Side-chain swaps in an antibody Fv modelled against an AsnC/Lrp ligand-binding domain

The starting design was a 237-residue antibody Fv placed against an AsnC/Lrp transcription regulator ligand-binding domain-containing protein from the Terrabacteria group. All structures and binding effects described here came from computation, and none was measured. Residues are numbered sequentially along each chain shown.

Target: MRATSRGPDSSPPNSLAMAEAAYLLIALDRSTPMAVAREVRKVPGVVDAHVTMGDFDVIALVEHVETKGFPTVAAAVQRIEGVSKVVTCVVVNP

Starting design: VH: EVQLVESGGDLVKPGGSLKLSCAASGFTISNYWMSWVRQTPDKRLEWVATILRGGGDTYYPDTVKGRFTISRDNAKNTLYLQMSSLKSEDTAMYYCTRADNSPESSGLAFDYWGQGTSVTVSS VL: NIMMTQSPSSLAVSAGEKVTMNCKSSQSIPPDDILFNGLAWYQQKPGQSPKLLIYWISNRASGVPDRFTGSGSGTDFTLTISSVQTEDLAVYYCHQYDRDLDNTFGGGTKLEIK

Folding the sequences together gives this model.
């Protein structure tokens, strides 16, 4: 596709798309949540990660990642020892 | 425009302490991985500290671990390196660096470097 | 810990010539772990700070001319300048980082223009 933006550059729509965010909901099967949270914070794209109580043991915020990049971040988190499940929740409110 | 400006380099005696500063402009330092890299007189580059974004986890090579502390002040948009128990082998130009740790960008490569501040440890 | 060896330590060429310099690592870069295990090249001109040239082995940083090409795999990496210009006089450093956040630089290759 060769489509380009015409007229005045519409920075807000492009800026919003380039500044997409997601939450990763992370379940563990056998590791300590604190150690896993530290490893999650080393993953490129992750802003921060916290141990939580509930159905998930760690929740991470991912920012400044285009929508196509979220599977890459989630896959890197999934490869951390002790992680059993990663659910990606993409933020949709501009 | 992204700029990094280091300051605080000085001549100090072995065993002394020194605190370096790096004033950042054009971006918010807490959104990036920030590092210190030094260049010794023989022109070799050596990484000395990294602070992650968000919660601010820190990492150091064994050569400086326990002697150097990287920190930041987000309100001042400023990165610091507290150095203690200085040795002659710590003599170097100290650079402040940034990494954009996004999977779509330059990854963990250091995409911006300051001009450096000179530290000399000598009797 | 990653050990990096750069070669040659220095070379001198005439403007317009092709140059190749090499970086060898003690630790392989796995093809499927690129987010953590990457290799970069920096250019440091006399009296200046290093400047990012290449990231992730072969990607040019913004504003870097296309005469600069990074390549390689495993433990062996190459920076090539297809037609050297006088402004390319510099020391070139390779840099590898890994999942443990270890960062290692090669010893540098000094490029001089005859």
């Amino acid at each position: 596709m060769r489509a380009t933006s015409r007229g005045p550059d519409s920075s807000p729509p492009n800026s919003l798309a380039m500044a997409e965010a997601a939450y990763l909901l992370i379940a563990l099967d056998r590791s300590t949540p604190m150690a896993v949270a530290r490893e999650v914070r080393k993953v490129p794209g992750v802003v921060d990660a916290h141990v939580t109580m509930g159905d998930f043991d760690v929740i991470a915020l991912v920012e400044h990642v285009e929508t196509k990049g979220f599977p890459t971040v989630a896959a890197a988190v999934q490869r951390i020892e002790g992680v059993s499940k990663v659910v990606t929740c993409v933020v949709v409110n501009p | 425009e992204v700029q990094l400006v280091e300051s605080g380099g000085d001549l100090v005696k072995p065993g002394g302490s020194l605190k370096l500063s790096c004033a950042a402009s054009g971006f918010t330092i807490s959104n990036y991985w920030m590092s210190w890299v030094r260049q010794t007189p023989d022109k070799r580059l050596e990484w000395v500290a990294t602070i992650l974004r968000g919660g601010g986890d820190t990492y150091y090579p064994d050569t400086v671990k326990g002697r150097f502390t990287i920190s930041r002040d987000n309100a001042k948009n400023t990165l610091y390196l507290q150095m203690s128990s200085l040795k002659s082998e710590d003599t170097a130009m100290y650079y402040c660096t940034r990494a954009d740790n996004s999977p779509e960008s330059s990854g963990l490569a250091f995409d911006y470097w300051g001009q450096g501040t000179s530290v000399t440890v000598s009797s | 810990n990653i050990m990096m060896t750069q070669s040659p330590s220095s070379l001198a060429v005439s403007a317009g010539e092709k140059v190749t310099m090499n970086c060898k690592s003690s630790q392989s870069i796995p093809p499927d772990d690129i987010l953590f295990n990457g290799l970069a090249w920096y250019q440091q001109k006399p009296g200046q700070s290093p400047k990012l040239l290449i990231y992730w082995i072969s990607n040019r940083a913004s504003g870097v001319p296309d005469r600069f090409t990074g390549s390689g795999s495993g433990t062996d990496f190459t920076l090539t300048i297809s037609s050297v210009q006088t402004e390319d006089l510099a020391v070139y450093y390779c840099h590898q980082y890994d999942r443990d956040l270890d960062n290692t630089f090669g010893g540098g290759t000094k490029l001089e223009i005859k």

The Fv sat over the end of a target helix carrying R38, R41 and K42, and over the loop that follows it, V43 to G45. Target K42 was surrounded by heavy-chain W33, L52 and Y59 and light-chain F36 and L101, with a hydrogen bond from the backbone of light-chain R99. Heavy-chain CDR-H2 reached target R41 and the strand at V47 and D48, while CDR-H3 ran from target P44 to E66. Light-chain CDR-L1 lay against target P44 and a second helix bearing T72, A76 and R79. Each mutant was built on and compared with the template, the best design up to that point.

Mutant 1. Heavy-chain D57Q replaced a CDR-H2 aspartate that lay against target R41 and formed a salt bridge with it. The mutant came out behind in the prediction and was dropped. It could not be placed on the target with confidence, so its contacts were unknown. Glutamine is longer and neutral, and the likely cost was the loss of a negative charge facing a strongly basic helix.

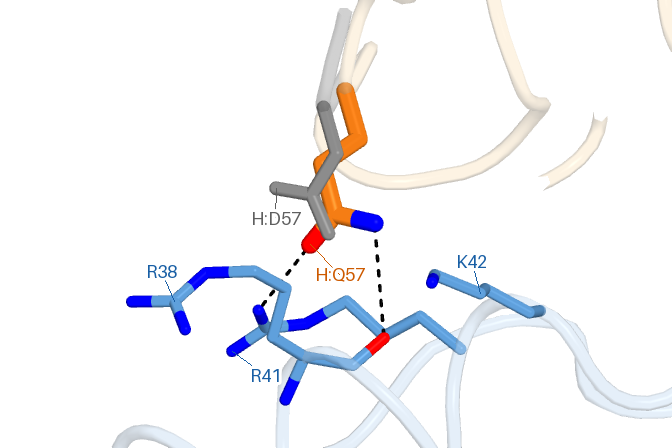
Heavy-chain D57Q beside target R38, R41 and K42, with the old side chain in gray, the new one in orange and target residues in blue. Only one of the repeated predictions is pictured each time, with dashes for its possible hydrogen bonds; the text counts only contacts that most of the models share.

Mutant 2. The swap was heavy-chain G54W, at a CDR-H2 glycine that only grazed target V47 and D48. This ranked worse than the template, and no reliable binding arrangement emerged. An indole ring may have been too bulky so near the target strand, or the loop may have needed a backbone conformation that glycine adopts more easily.

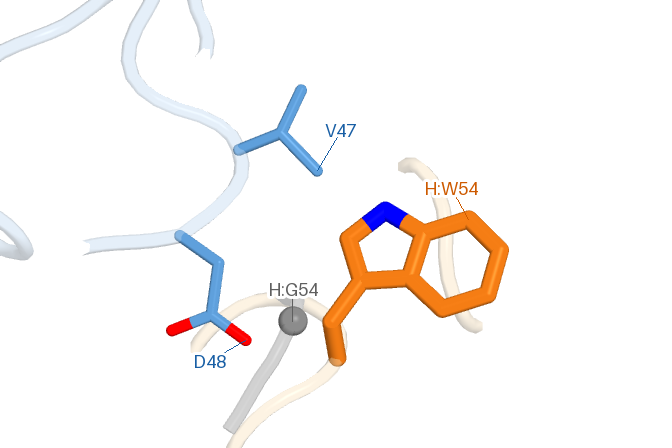
Heavy-chain G54W near target V47 and D48, with the mutant laid onto the template's pose.

Mutant 3. Light-chain D100Q and L101Q were made together in CDR-L3, where D100 had brushed target K42 and L101 had rested against it. The pair was inferior by the score, and its position on the target was uncertain. One swap removed a negative charge near the lysine and the other made a hydrophobic neighbour polar. Either could have been responsible.

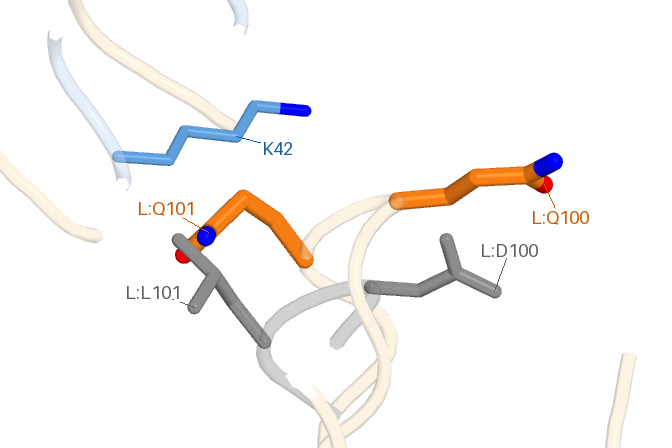
Light-chain D100Q and L101Q beside target K42.

Mutant 4. Heavy-chain N31P in CDR-H1 was combined with light-chain D33K in CDR-L1. The original residues had made marginal contact with target H64 and R79, respectively. The prediction put this mutant behind the template and gave it no dependable pose. Proline may have strained its loop, and lysine may have been repelled by target R79, but the two effects could not be separated.

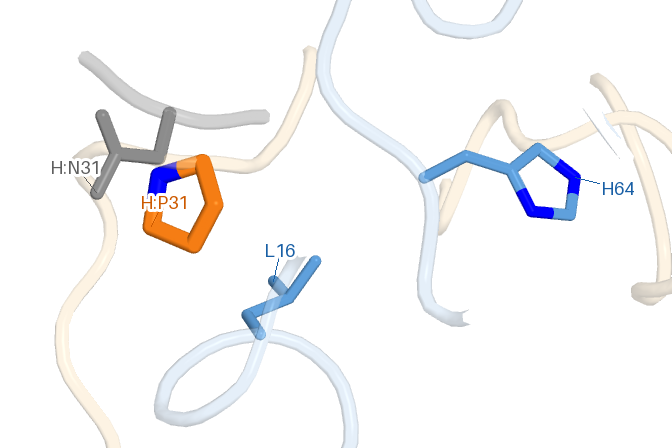
Heavy-chain N31P with target L16 and H64.

Mutant 5. Heavy-chain Y59R exchanged a tyrosine, next to CDR-H2's D57, whose ring lay against target R38 and K42. The mutant ranked worse and was set aside. Its placement was too uncertain for contacts to be read. The tyrosine ring probably offered a well-fitted surface for the two long basic side chains, and arginine gave up that fit while adding a like charge.

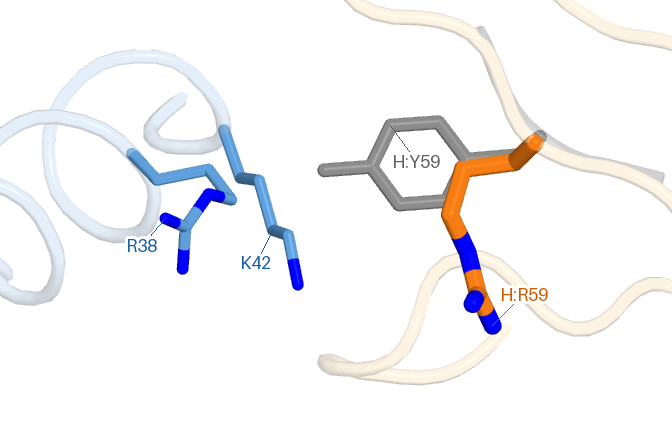
Heavy-chain Y59R with target R38 and K42.

Mutant 6. Heavy-chain P103I and E104G changed adjacent CDR-H3 residues. P103 had contacted target P44 and V65, while E104 had lain along target V65 and E66 and hydrogen-bonded to the E66 backbone. The mutant was superior by the score and became the template. Heavy-chain I103 now reached target P44, G45, H64, G69 and V73, whereas G104 only skimmed target H64 and V65. Elsewhere in the heavy chain, R53 gained a salt bridge to target E63, N101 a hydrogen bond to the target V46 backbone, and L108 a contact with target P44. Freed of proline and glutamate, the loop seemed to have settled with a hydrophobic side chain in a largely nonpolar patch, although neither swap could be credited alone.

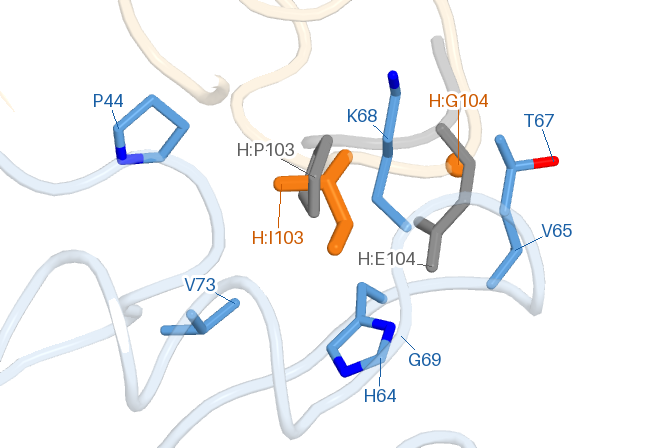
Heavy-chain P103I and E104G among target P44, H64, V65, G69 and V73.

Mutant 7. Heavy-chain I103V was paired with light-chain F36Y. The isoleucine had spanned the patch from target P44 to V73, and the CDR-L1 phenylalanine had touched target P44. The mutant ranked about level with the template, which was retained. Heavy-chain V103 kept only target P44 and H64, light-chain Y36 had no consistent contact, and light-chain R99 lost a hydrogen bond to the target A76 backbone. These losses were not reflected in the outcome, suggesting some tolerance of conservative swaps around target P44.

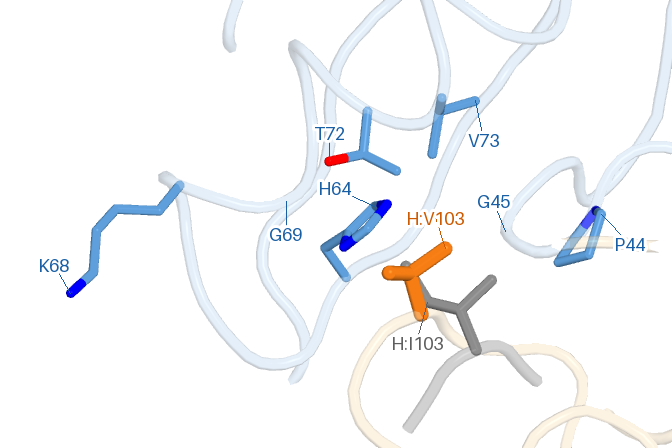
Heavy-chain I103V with target P44, G45, H64, G69 and V73.

Mutant 8. Heavy-chain Y59W put tryptophan in place of the tyrosine lying on target R38 and K42. It came out behind in the prediction, with no trustworthy placement. Since both arginine and a larger aromatic ring had fallen short here, the site probably depended on the particular size and shape of tyrosine, and perhaps on its hydroxyl.

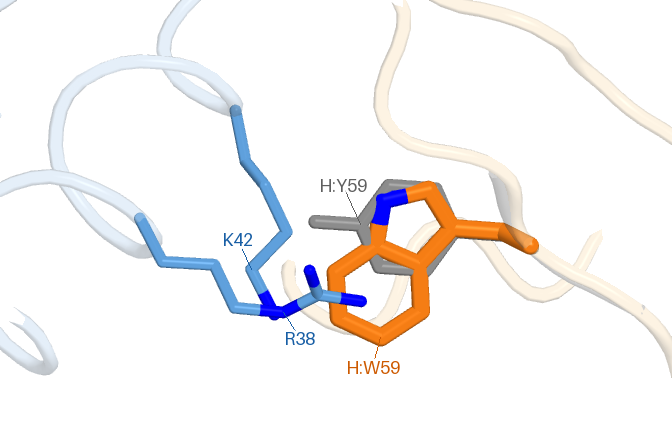
Heavy-chain Y59W near target R38 and K42, with the mutant laid onto the template's pose.

Mutant 9. Light-chain L101I altered the branching of the CDR-L3 leucine beside target K42. The score was essentially unchanged, and the template stood. The isoleucine still rested on target K42, so either isomer appeared able to cover the lysine's aliphatic stem. Contacts lapsed elsewhere without evident cost: heavy-chain L108 with target P44, the salt bridge from light-chain D32 to target R79, and the hydrogen bond from light-chain R99 to target A76.

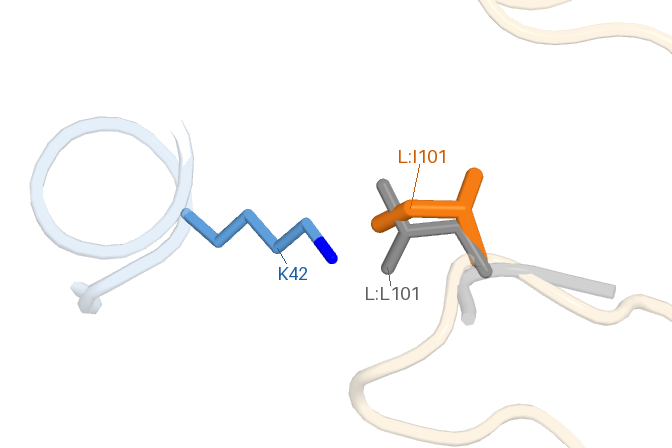
Light-chain L101I at target K42, with the template laid onto the mutant's pose.

Mutant 10. Light-chain I34Y replaced a CDR-L1 isoleucine that sat against target T72. The mutant ranked far worse and was discarded. No convincing pose was found for it. A plausible reading was that a compact aliphatic group fitted against this helix, while a long, rigid ring with a polar tip did not.

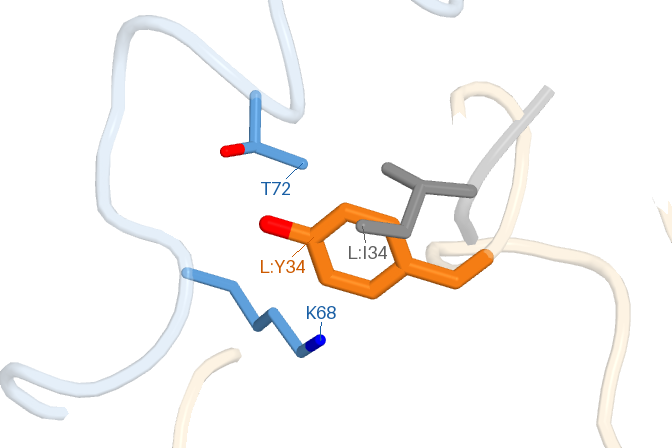
Light-chain I34Y near target K68 and T72, with the mutant laid onto the template's pose.

Mutant 11. Heavy-chain S102G removed a CDR-H3 side chain that, in the current template, made only glancing contact with target V65. This mutant came out ahead in the prediction and was carried forward. The glycine lightly touched target P44 and H64, and heavy-chain N101 lost its hydrogen bond to the target V46 backbone. The contacts did not account for the gain. Extra backbone freedom next to heavy-chain I103 may have eased the loop's fit.

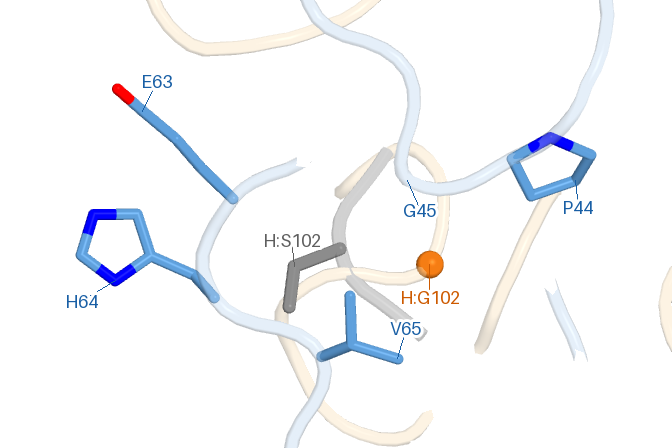
Heavy-chain S102G with target P44, G45, E63, H64 and V65.

Mutant 12. Heavy-chain S105G removed a CDR-H3 side chain that had no persistent contact with the target. The result was far inferior by the score, and the template was kept. The glycine made no lasting contact either, but the Fv shifted on the target. Light-chain D100 moved away from the like charge of target E39, which should if anything have helped, so the contacts left the drop unexplained. With glycines already at heavy-chain 102 and 104, another may have made the loop too flexible.

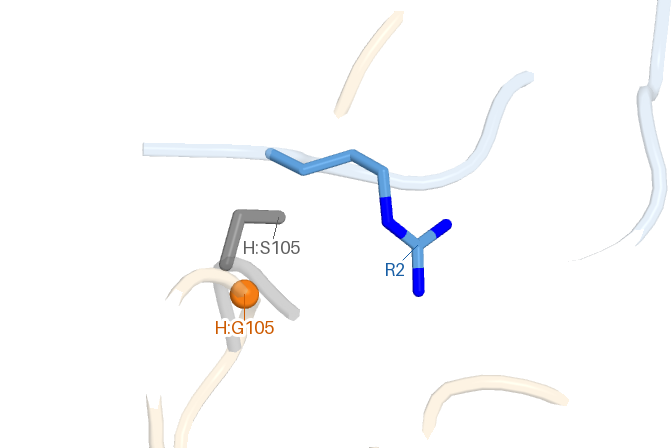
Heavy-chain S105G and target R2, with the template laid onto the mutant's pose.

Mutant 13. Heavy-chain I103V was made on its own, in a template where the isoleucine's steady contact was with target H64. It came out neither ahead nor behind and was not adopted. The pose moved, and the valine lay against target P44 instead. In keeping with mutant 7, the position appeared to accept either branched hydrophobic residue.

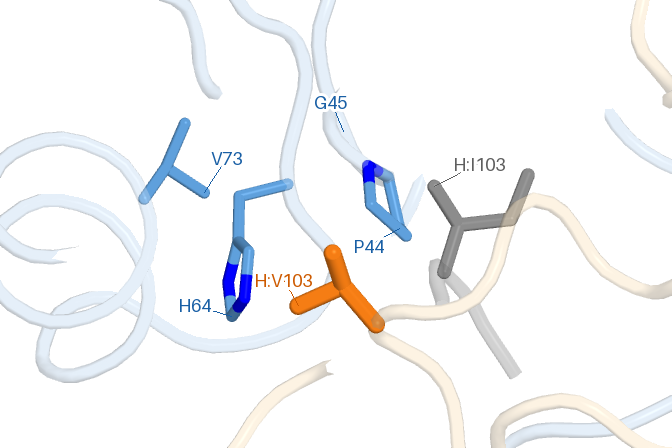
Heavy-chain I103V among target P44, G45, H64 and V73, with the template laid onto the mutant's pose.

Mutant 14. Light-chain D32V replaced the CDR-L1 aspartate that formed a salt bridge with target R79. The prediction left this mutant far behind the template. Valine still touched target R79, but the Fv moved, separating heavy-chain L52 from target K42, light-chain D33 from target R79, and light-chain D100 from target E39. The lost charge pair probably contributed, although it had lapsed harmlessly in mutant 9. The aspartate may therefore also have helped to shape or orient its loop.

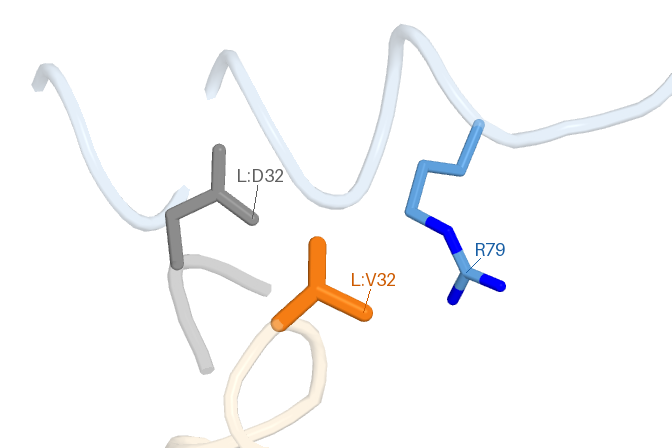
Light-chain D32V at target R79.

Mutant 15. Heavy-chain G55Q added a side chain to a CDR-H2 glycine whose backbone hydrogen-bonded to target D48. The mutant ranked better and became the new template. Glutamine preserved that backbone bond, lay against target R41 and D48, and made further hydrogen bonds to target D48 and the backbone of target A49. Heavy-chain I103 also regained contact with target P44. The gain likely came from a flexible amide reaching polar groups along the target strand that glycine had left unused.

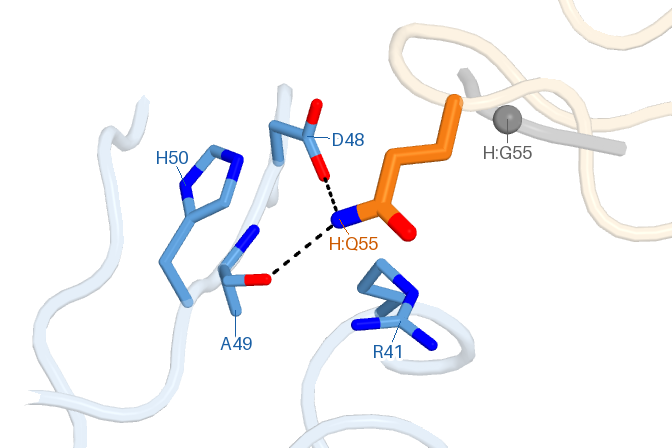
Heavy-chain G55Q with target R41, D48, A49 and H50.

Mutant 16. Heavy-chain S105G and L108G were combined in CDR-H3. The serine had no regular target partner, and the leucine had rested on target P44. The mutant was far inferior by the score and went no further. Neither glycine held a contact, and the pose shifted. Heavy-chain D57 and the backbone of heavy-chain T58 picked up target R38, while heavy-chain I103 left target V73 and light-chain D32 lost its salt bridge to target R79. S105G alone had already caused a large drop, possibly by loosening the loop, so the separate cost of L108G remained unknown.

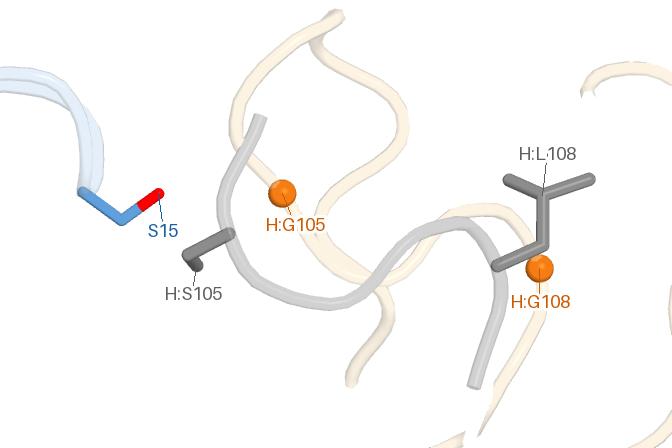
Heavy-chain S105G and L108G and target S15, with the template laid onto the mutant's pose.

Mutant 17. Light-chain P30D in CDR-L1 was made together with light-chain Y97R in CDR-L3. The proline had grazed target R79, and the tyrosine had no stable target contact. The mutant's rank was about the same, so the template remained. Neither new residue engaged the target consistently. Heavy-chain I103 lost target V73, light-chain D32 its salt bridge to target R79, and light-chain R99 its backbone bond to target K42. The swapped positions seemed peripheral to the interface, though opposing effects could not be excluded.

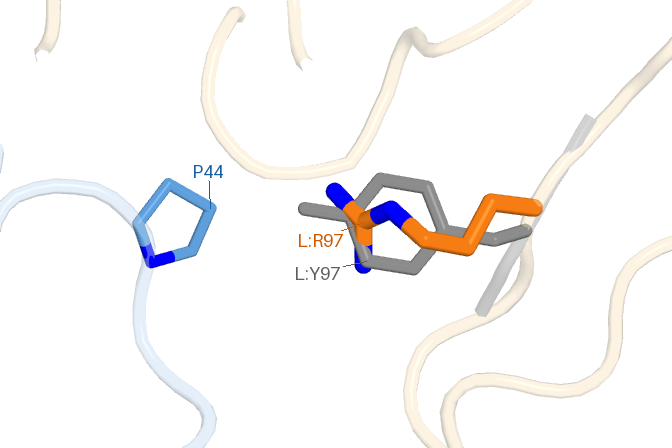
Light-chain Y97R with target P44.

Mutant 18. Light-chain Y97R was made alone, again replacing a tyrosine with no sustained target contact. It tied approximately with the template in the prediction and was not kept. The arginine just reached target P44. In a shifted pose, heavy-chain Q55 contacted and hydrogen-bonded to target H50, and the heavy-chain T58 backbone bonded to target R38. These additions brought no clear advantage. The result suggested that both swaps in mutant 17 had been roughly neutral.

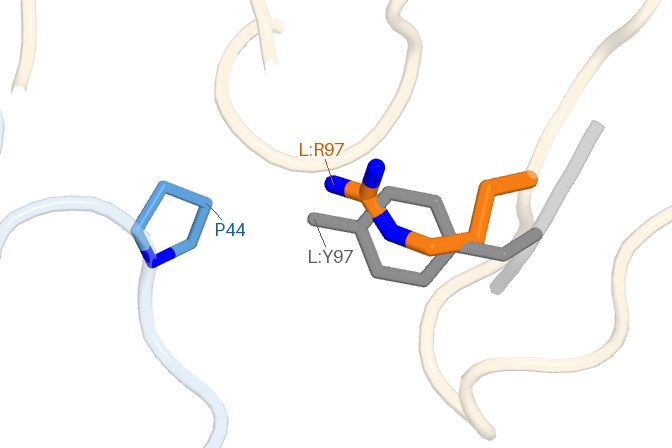
Light-chain Y97R, made singly, with target P44.

The best design overall was mutant 15, which carried heavy-chain G55Q, S102G, P103I and E104G and an unchanged light chain. It ranked far better than the starting design, and its interface was predicted with moderate confidence.

Final design: VH: EVQLVESGGDLVKPGGSLKLSCAASGFTISNYWMSWVRQTPDKRLEWVATILRGQGDTYYPDTVKGRFTISRDNAKNTLYLQMSSLKSEDTAMYYCTRADNGIGSSGLAFDYWGQGTSVTVSS VL: NIMMTQSPSSLAVSAGEKVTMNCKSSQSIPPDDILFNGLAWYQQKPGQSPKLLIYWISNRASGVPDRFTGSGSGTDFTLTISSVQTEDLAVYYCHQYDRDLDNTFGGGTKLEIK

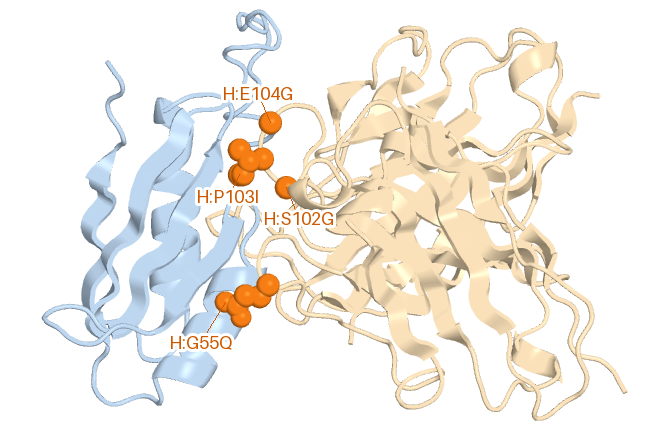
The whole final complex, with the target in pale blue, the binder in pale orange and side chains that differ from the start as orange spheres.

On the target's basic helix, the predictions favored a cradle of aromatic and aliphatic side chains around K42, supplied by heavy-chain W33, L52 and Y59 and by leucine or isoleucine at light-chain 101. They also favored aspartate at heavy-chain 57, opposite target R41. Along the adjoining strand, the preferred arrangement was glycine at heavy-chain 54 and glutamine at 55, bonding to target D48 and A49. Heavy-chain R53 paired with target E63 and N101 held the target G45 backbone, though neither was varied.

Around target P44, H64 and V73, the predictions favored isoleucine or valine at heavy-chain 103 between two glycines, with serine retained at 105. Heavy-chain L108 and light-chain L35 and F36 completed the hydrophobic cover of target P44. The second helix was best served by compact light-chain I34 at target T72 and acidic light-chain D32 at target R79, alongside D33. The changes to avoid, by these predictions, were removing the negative charge at heavy-chain 57 or light-chain 32, placing large rings at heavy-chain 54 or light-chain 34, exchanging heavy-chain Y59 for arginine or tryptophan, and extending the CDR-H3 glycines to position 105.